Client: The target is a toxin from Acidobacteriota, possibly a single domain of it: MAKYIITAQAEKDIDEILIYIATDNLDAALVFNNRLTDLFEMLADNTQAGRERPELKEELRSFPEDNYLIFYRLWGGKVAIVRVLYAARDLDELFA

The starting nanobody, numbered sequentially, is: EVQLVESGGGVVQPGGSLRLSCAASGSSFRIGLMAWYRQAPGKQRELVALILSGDGTTSADSVKGRFTISRVNAKDTVYLQMNSLRPEDTALYYCYMKPSYDNPNSQYWGQGTLVTVSS

Backbone model:
């Protein structure tokens, strides 16, 4: 039934972003949440769309959305969303 | 079929308190974001408070410090604790739910529960 999987850490990442946005504008947080959901479905249908990131972790890919990067990999033939992070962040520590 | 069932509305004096509850039933998916909206007669529906998949919460400025949203029971029940109620809080209060991020784009609304704040 689900086209993709979200890890517990990715859910926490998204919640932190949504709270940040909602502090400024509650409705904007819901709009962003819907945009993420649409993006995850697109990635599930187009698994090669993201840039390969072997320098961070084997089989990892990333896809940009606004100031954020969506990190995902294939797991059992499905896309698994593993992190959603601010794009300017130092990434080496997070995937070590 | 998913159903959201609100309860706890009623008539209360200014300064009083009410606790609204909303239970989601019939879902075959993980429950994600839940929220309370309200609509006063002749006005547009407005978001009052929301609770995210990870239980982070936030609320509208007009109710900050007075209303608290919370979630229990494996994330399928949400509450709105309303303290220091004012006449302008009089409205029909709706529960809203969006499934966890790994589900189809859907949203669900309850039928509403009426809160009347009057002397």
């Amino acid at each position: 039934m689900a086209k993709y999987i979200i890890t517990a850490q990715a859910e926490k990442d998204i919640d932190e972003i949504l709270i940040y946005i909602a502090t400024d504008n509650l409705d904007a947080a819901l709009v962003f949440n819907n945009r993420l959901t649409d993006l995850f479905e697109m990635l599930a249908d187009n698994t090669q769309a993201g840039r390969e990131r072997p320098e961070l972790k084997e089989e990892l890919r990333s896809f940009p959305e606004d100031n954020y990067l969506i990190f995902y990999r294939l797991w059992g033939g499905k896309v698994a969303i593993v992190r959603v992070l601010y794009a300017a962040r130092d990434l080496d520590e997070l995937f070590a | 079929e998913v159903q959201l069932v609100e309860s706890g509305g009623g008539v209360v004096q200014p300064g009083g308190s009410l606790r609204l509850s909303c239970a989601a039933s019939g879902s075959s998916f993980r429950i994600g974001l839940m929220a309370w909206y309200r609509q006063a007669p002749g006005k547009q529906r407005e978001l009052v408070a929301l609770i995210l998949s990870g239980d982070g919460t936030t609320s509208a400025d007009s109710v900050k410090g007075r209303f608290t949203i919370s979630r229990v029971n494996a994330k399928d029940t949400v509450y709105l604790q309303m303290n220091s109620l004012r006449p302008e809080d009089t409205a029909l209060y709706y529960c809203y739910m969006k499934p966890s991020y790994d589900n189809p784009n859907s949203q669900y609304w309850g039928q509403g529960t009426l809160v009347t704040v009057s002397s």

Consultant: All structures and binding effects here are computed, and none has been tested experimentally.

Client: What do R30Y, S100Y, D102F and N103M do together?

Consultant: Binder Arg30 in CDR1 forms a salt bridge with target Glu11, while the three CDR3 residues only graze the toxin. This design is expected to reduce affinity. No reliable pose emerges; losing the charge pair may matter, but the edits can't be separated.

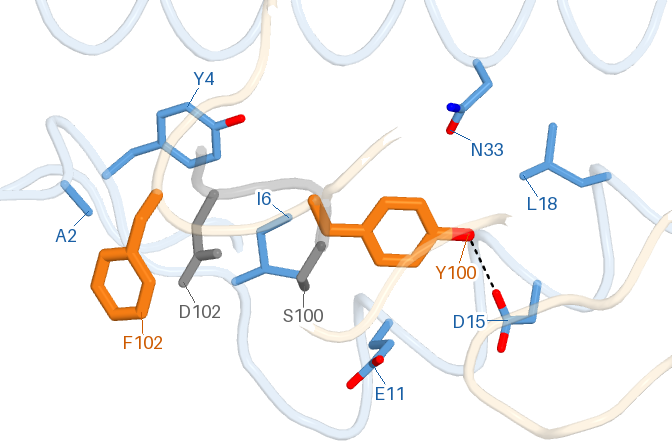
S100Y and D102F near target Tyr4, Ile6 and Glu11, with old side chains gray, new ones orange and target residues blue. Dashes in these pictures mark polar contacts in a single prediction; the discussion ignores those that don't recur across predictions.

Client: How about L33D with L52M?

Consultant: Binder Leu33 rests on target Leu30, and Leu52 in CDR2 on target Asp15, Leu18 and Ile19. The pair is predicted to weaken binding sharply. The pose is uncertain, though a charge against leucine is a plausible liability.

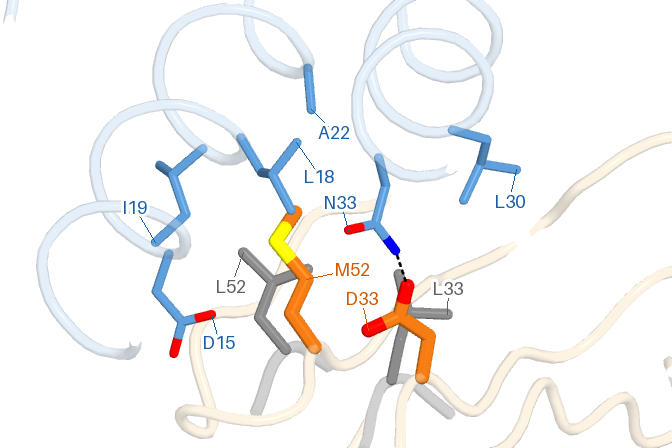
L52M and L33D near target Leu18, Ile19 and Leu30.

Client: And D102Y alone?

Consultant: Binder Asp102 brushes target Ala2, Tyr4 and Ile6. Tyrosine there is expected to reduce affinity. Without a dependable pose, the reason stays open.

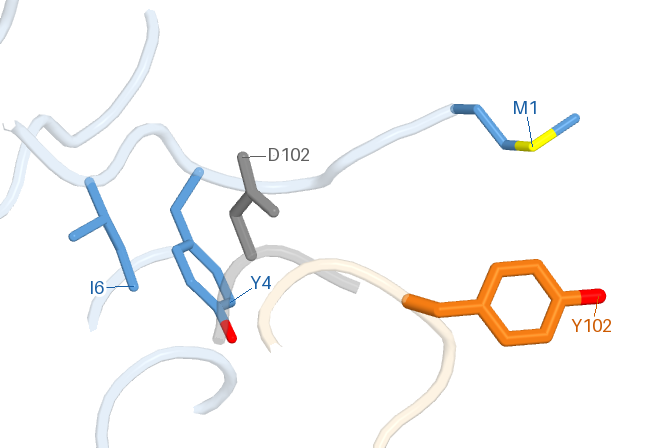
D102Y laid onto the earlier pose, near target Met1, Tyr4 and Ile6.

Client: What about Y101A with D102W?

Consultant: Next to the lightly engaged Asp102, binder Tyr101 packs against target Ile6, Glu11, Ile14, Asn33 and Phe40, and its backbone hydrogen-bonds to Tyr4. These edits are predicted to weaken binding greatly. No clear pose results, but alanine presumably can't fill the ring's space.

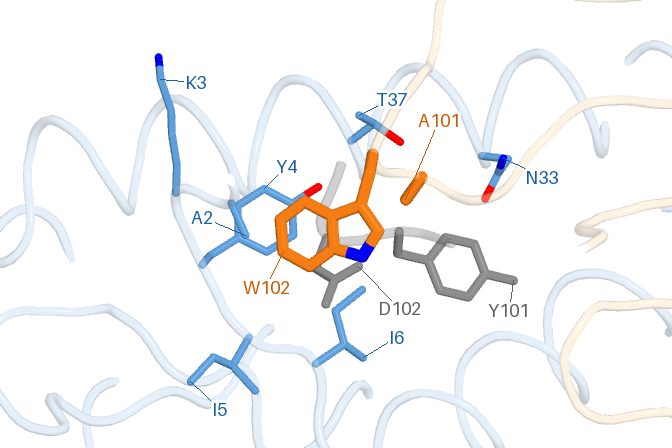
Y101A and D102W near target Tyr4, Ile6 and Asn33.

Client: What does S53A do?

Consultant: Binder Ser53 in CDR2 lies at the fringe of target Glu11 and Asp15. Alanine is expected to enhance affinity, so this becomes the reference. Its own contacts stay faint, while binder Asn103 and Asn105 gain backbone hydrogen bonds to target Tyr4 and Glu41. Local contacts don't explain the gain; the loops may settle differently.

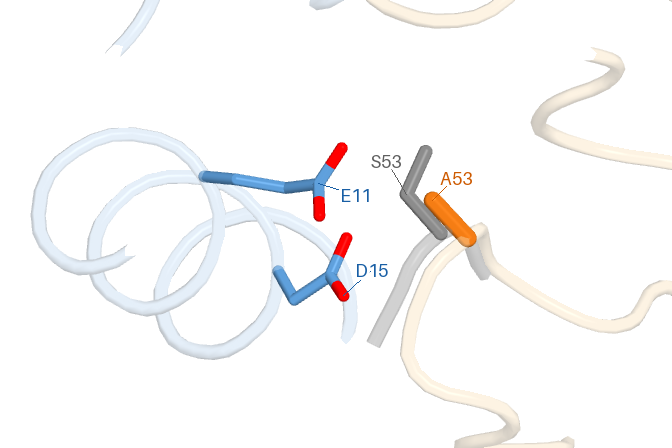
S53A beside target Glu11 and Asp15.

Client: Suppose we add K98L, D102G, N103S and N105S?

Consultant: In CDR3, Lys98 meets target Asn33 and Asn34, Asp102 meets Ile6, Asn103 bonds to Tyr4, and Asn105 reaches Thr37, Asp38 and Glu41. The set is predicted to weaken binding. Its pose is unresolved, and disrupted hydrogen bonds are one possible cause.

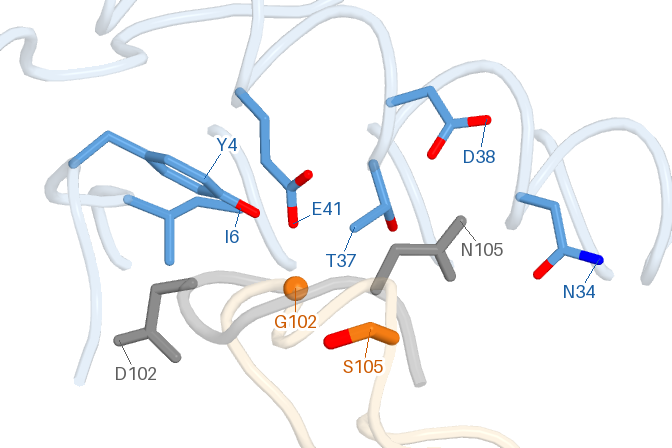
N105S and D102G laid onto the earlier pose, near target Ile6, Thr37, Asp38 and Glu41.

Client: And K98F, P99V, N103S and N105S?

Consultant: This changes the same three hydrogen-bonding binder residues, plus Pro99, which has no lasting target contact. It is expected to reduce affinity substantially. Again there is no trustworthy pose. An aromatic ring may suit the polar patch poorly, or losing proline may loosen CDR3.

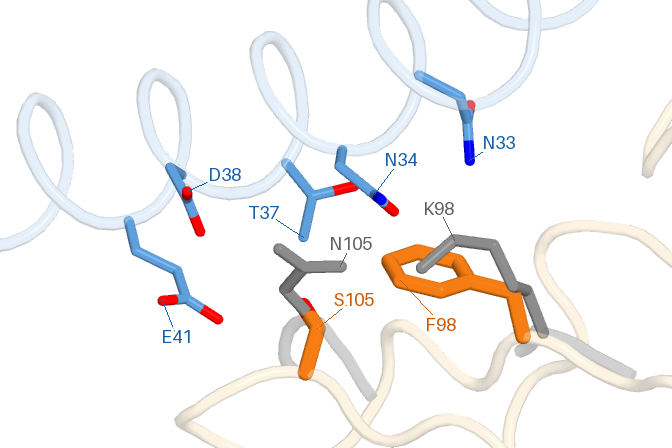
N105S and K98F near target Asn33, Asn34, Thr37 and Asp38.

Client: What happens with L50G?

Consultant: Binder Leu50 in CDR2 sits against target Leu26. Glycine is predicted to weaken binding severely. The pose is undetermined, but removing the side chain probably sacrifices hydrophobic packing and support for the loop.

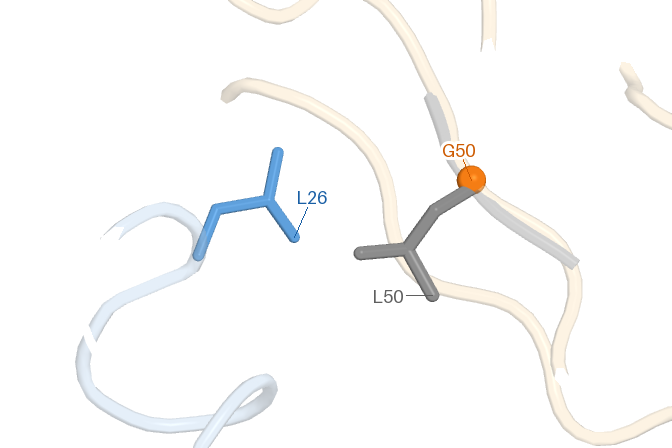
L50G laid onto the earlier pose, beside target Leu26.

Client: How do F29Y, G32N, G54A and T58A fare?

Consultant: Binder Phe29 and Gly32 in CDR1 make no steady contact. In CDR2, Gly54 bonds through its backbone to target Asp15, and Thr58 packs against Ile19 and Leu26. Together the edits are expected to enhance affinity, and all four enter the reference.

Binder Asn32 now hydrogen-bonds to target Asn33. Ala54 keeps its bond and packs against target Glu11, Lys12 and Asp15, while the backbones of binder Asp55 and Gly56 also bond to Asp15. Tyr29 stays out of contact and Ala58 touches lightly. Binder Lys98 shifts from target Asn33 and Asn34 to Thr37, and Ser100 loses a bond to Glu11. A closer fit around Asp15 may outweigh the losses, though no single edit can be credited.

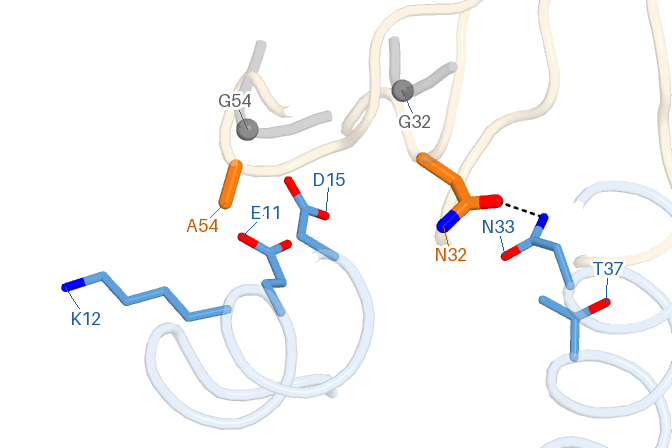
G54A and G32N near target Glu11, Lys12, Asp15 and Asn33.

Client: What about K98N?

Consultant: Binder Lys98 packs against and hydrogen-bonds to target Thr37. Asparagine is predicted to weaken binding. It bonds to target Asn34 instead, suggesting that the shorter side chain can't replace lysine's reach and packing.

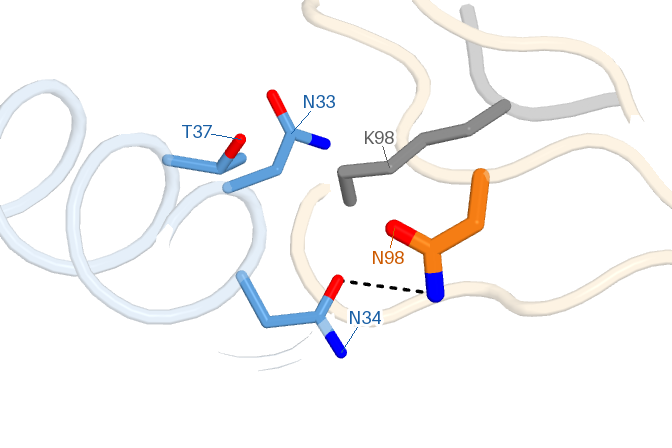
K98N near target Asn33, Asn34 and Thr37.

Client: And R30Y, L33I, L50I and A58V?

Consultant: Binder Arg30 pairs with target Glu11, Leu33 and Leu50 cover Leu30 and Leu26, and Ala58 skims Ile19, Ala22 and Leu26. This combination is expected to reduce affinity. Val58 packs more fully, Ile33 adds target Asn33, and Ile50 moves to Leu30. However, Tyr30 finds no partner and binder Asp102 stops packing against target Met1 and Ala2. The added packing may not repay those losses.

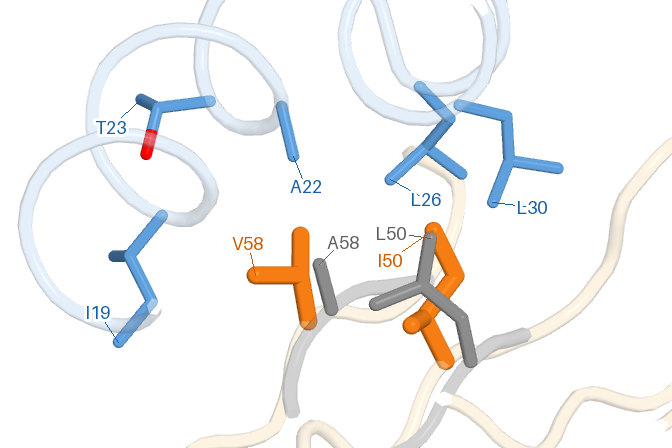
A58V and L50I near target Ile19, Ala22, Leu26 and Leu30.

Client: What follows from Y101L with D102S?

Consultant: In this reference, binder Tyr101 only grazes target Tyr4, while Asp102 packs against Met1 and Ala2 and bonds to their backbone. The pair is predicted to weaken binding markedly. Neither replacement holds a contact, and CDR2 loses contacts with target Glu11, Lys12 and Asp15, so the disturbance seems to spread beyond CDR3.

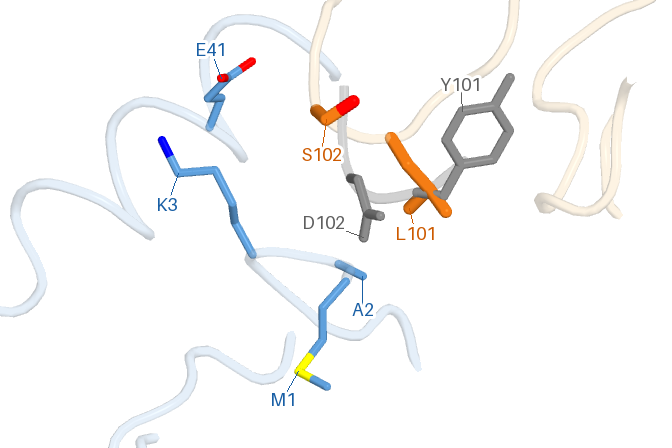
Y101L and D102S near target Met1, Ala2, Lys3 and Glu41.

Client: And D102S by itself?

Consultant: It replaces the same binder aspartate at the toxin's N-terminus, and is expected to reduce affinity. Serine merely brushes target Ala2, Lys3 and Tyr4, so the missing hydrogen bonds may matter here. The loss is smaller than with Y101L included, suggesting that Tyr101 contributes despite its light contact.

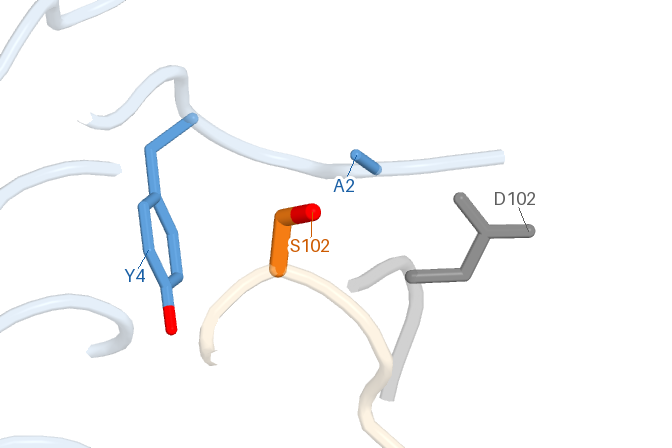
D102S near target Ala2 and Tyr4, with the old binder laid onto the new pose.

Client: What about N32L, A58G, K98R and N105D?

Consultant: Binder Asn32, Lys98 and Asn105 hydrogen-bond to target Asn33, Thr37 and Asp38 respectively, and Ala58 lies lightly against the patch around Ala22. These edits are predicted to weaken binding considerably. No pose is credible, but leucine can't keep Asn32's bond, and Asp105 could repel target Asp38.

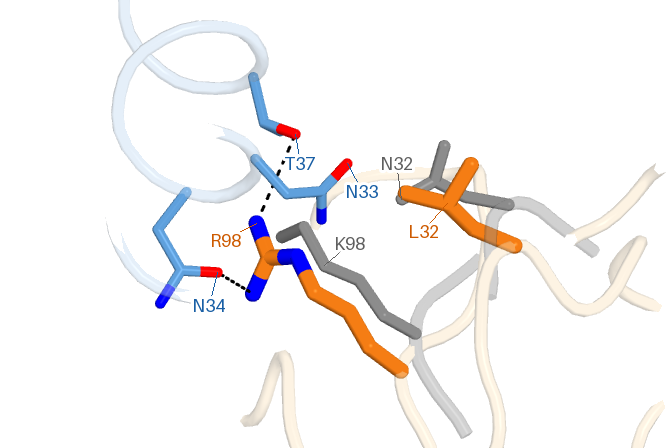
K98R and N32L near target Asn33, Asn34 and Thr37.

Client: How does D102S behave with N105T?

Consultant: Binder Asp102 holds target Met1 and Ala2, and Asn105 bonds to Asp38. This design is expected to enhance affinity and becomes the reference. Ser102 now hydrogen-bonds to target Glu41, while Thr105 has no stable contact. Since D102S alone was unfavorable, threonine may let the loop bring serine to a new partner. N105T alone is unexamined.

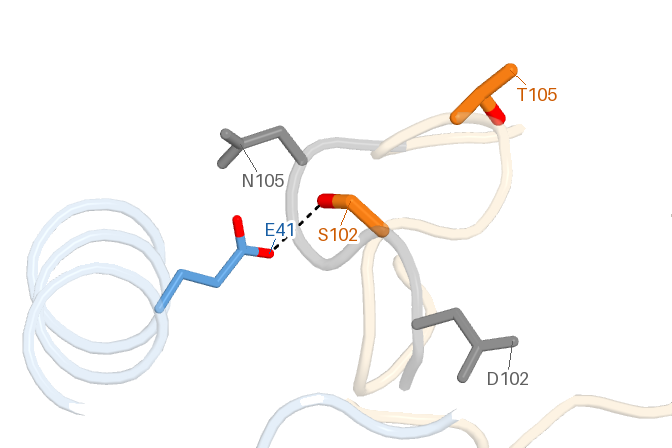
D102S and N105T near target Glu41, with the old binder laid onto the new pose.

Client: And D55G with K98N?

Consultant: Binder Asp55 bonds through its backbone to target Asp15, and Lys98 holds Thr37. The pair is predicted to weaken binding strongly. Gly55 hardly reaches Asp15, and Asn98 turns to target Asn33 and Asn34. CDR1 gains some packing, but binder Ala53 loses its hold on target Glu11 and Asp15, and Ser102 its bond to Glu41. A more flexible CDR2 may compound the loss of lysine.

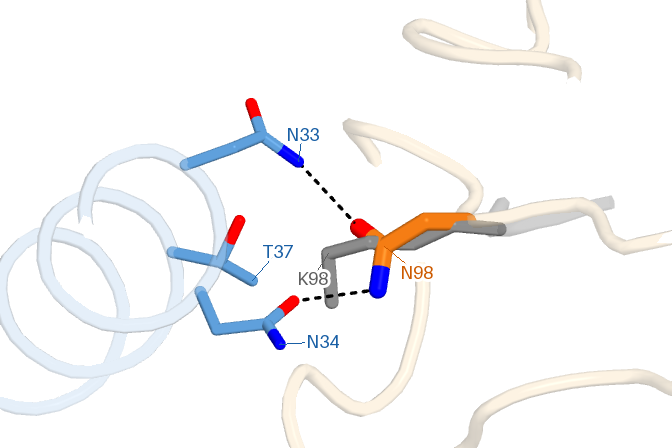
K98N beside target Asn33, Asn34 and Thr37.

Client: What does L33F do?

Consultant: Binder Leu33 packs against target Leu30. Phenylalanine is expected to reduce affinity by a wide margin. It keeps that contact and adds target Asn33, but binder Lys98 loses its bond to Thr37. The ring may crowd its neighbors.

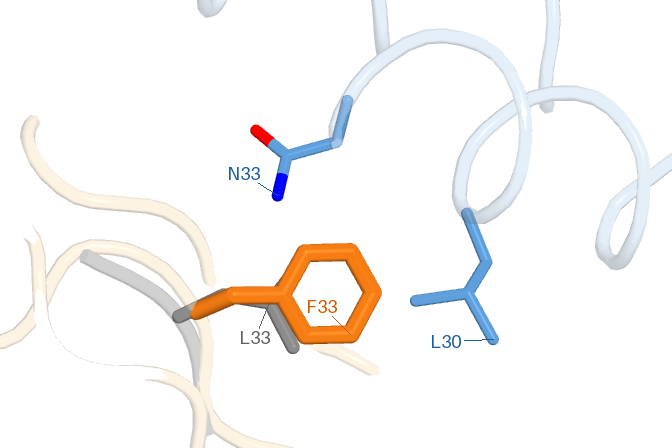
L33F near target Leu30 and Asn33.

Client: And S100I?

Consultant: Binder Ser100 makes a backbone hydrogen bond with target Tyr4. Isoleucine is predicted to weaken binding greatly. It keeps the bond and packs against target Ile6, and binder Pro104 meets Glu41. Yet binder Ala53, Lys98 and Ser102 lose their bonds to target Asp15, Thr37 and Glu41. The branched side chain may shift the binder out of register.

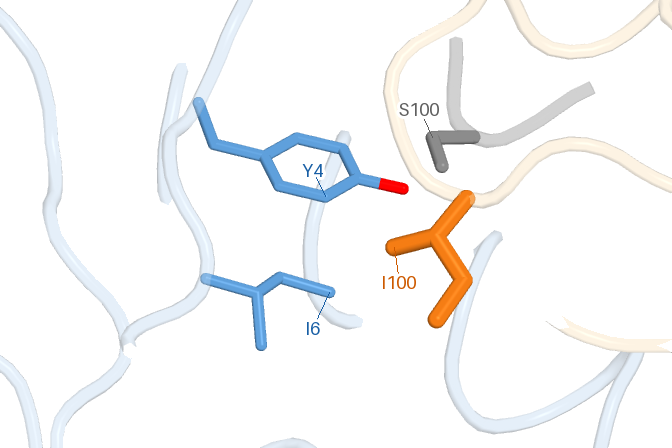
S100I near target Tyr4 and Ile6.

Client: Which design comes out best overall?

Consultant: The one carrying F29Y, G32N, S53A, G54A, T58A, D102S and N105T. It is expected to enhance affinity greatly over the start, with moderate confidence in the modeled interface.

Its sequence is: EVQLVESGGGVVQPGGSLRLSCAASGSSYRINLMAWYRQAPGKQRELVALILAADGTASADSVKGRFTISRVNAKDTVYLQMNSLRPEDTALYYCYMKPSYSNPTSQYWGQGTLVTVSS

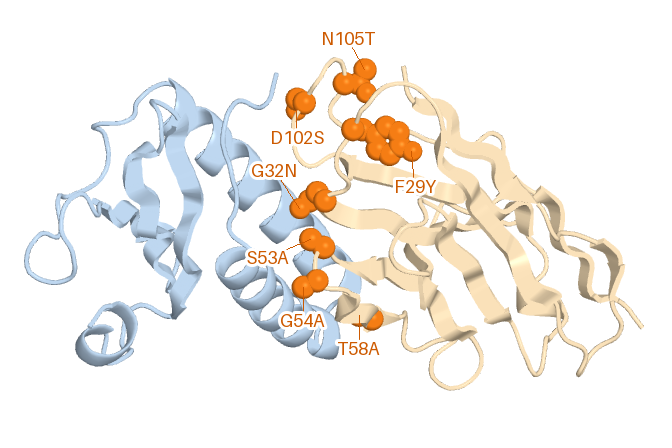
The final complex, with the target pale blue, the binder pale orange and side chains that differ from the start as orange spheres.

Client: So what does this target want from a binder?

Consultant: The predictions favor a compact CDR2, with alanines at 53 and 54 and the backbone of residues 53 to 56 bonding to target Asp15. They favor binder leucines at 33, 47, 50 and 52 over target Leu18, Ile19, Leu26 and Leu30, although Leu47 was never varied.

Around that patch, they favor polar partners: binder Arg30 for target Glu11, Asn32 for Asn33, and the long Lys98 for Thr37. In CDR3, they favor a small Ser100 and an aromatic Tyr101 by target Tyr4, and Ser102 for Glu41 when paired with Thr105.

They disfavor stripping Leu50, shortening Lys98, and placing bulkier side chains at 33, 100 or 102. Extra packing repeatedly comes with weaker predicted binding when existing hydrogen bonds or the salt bridge are lost.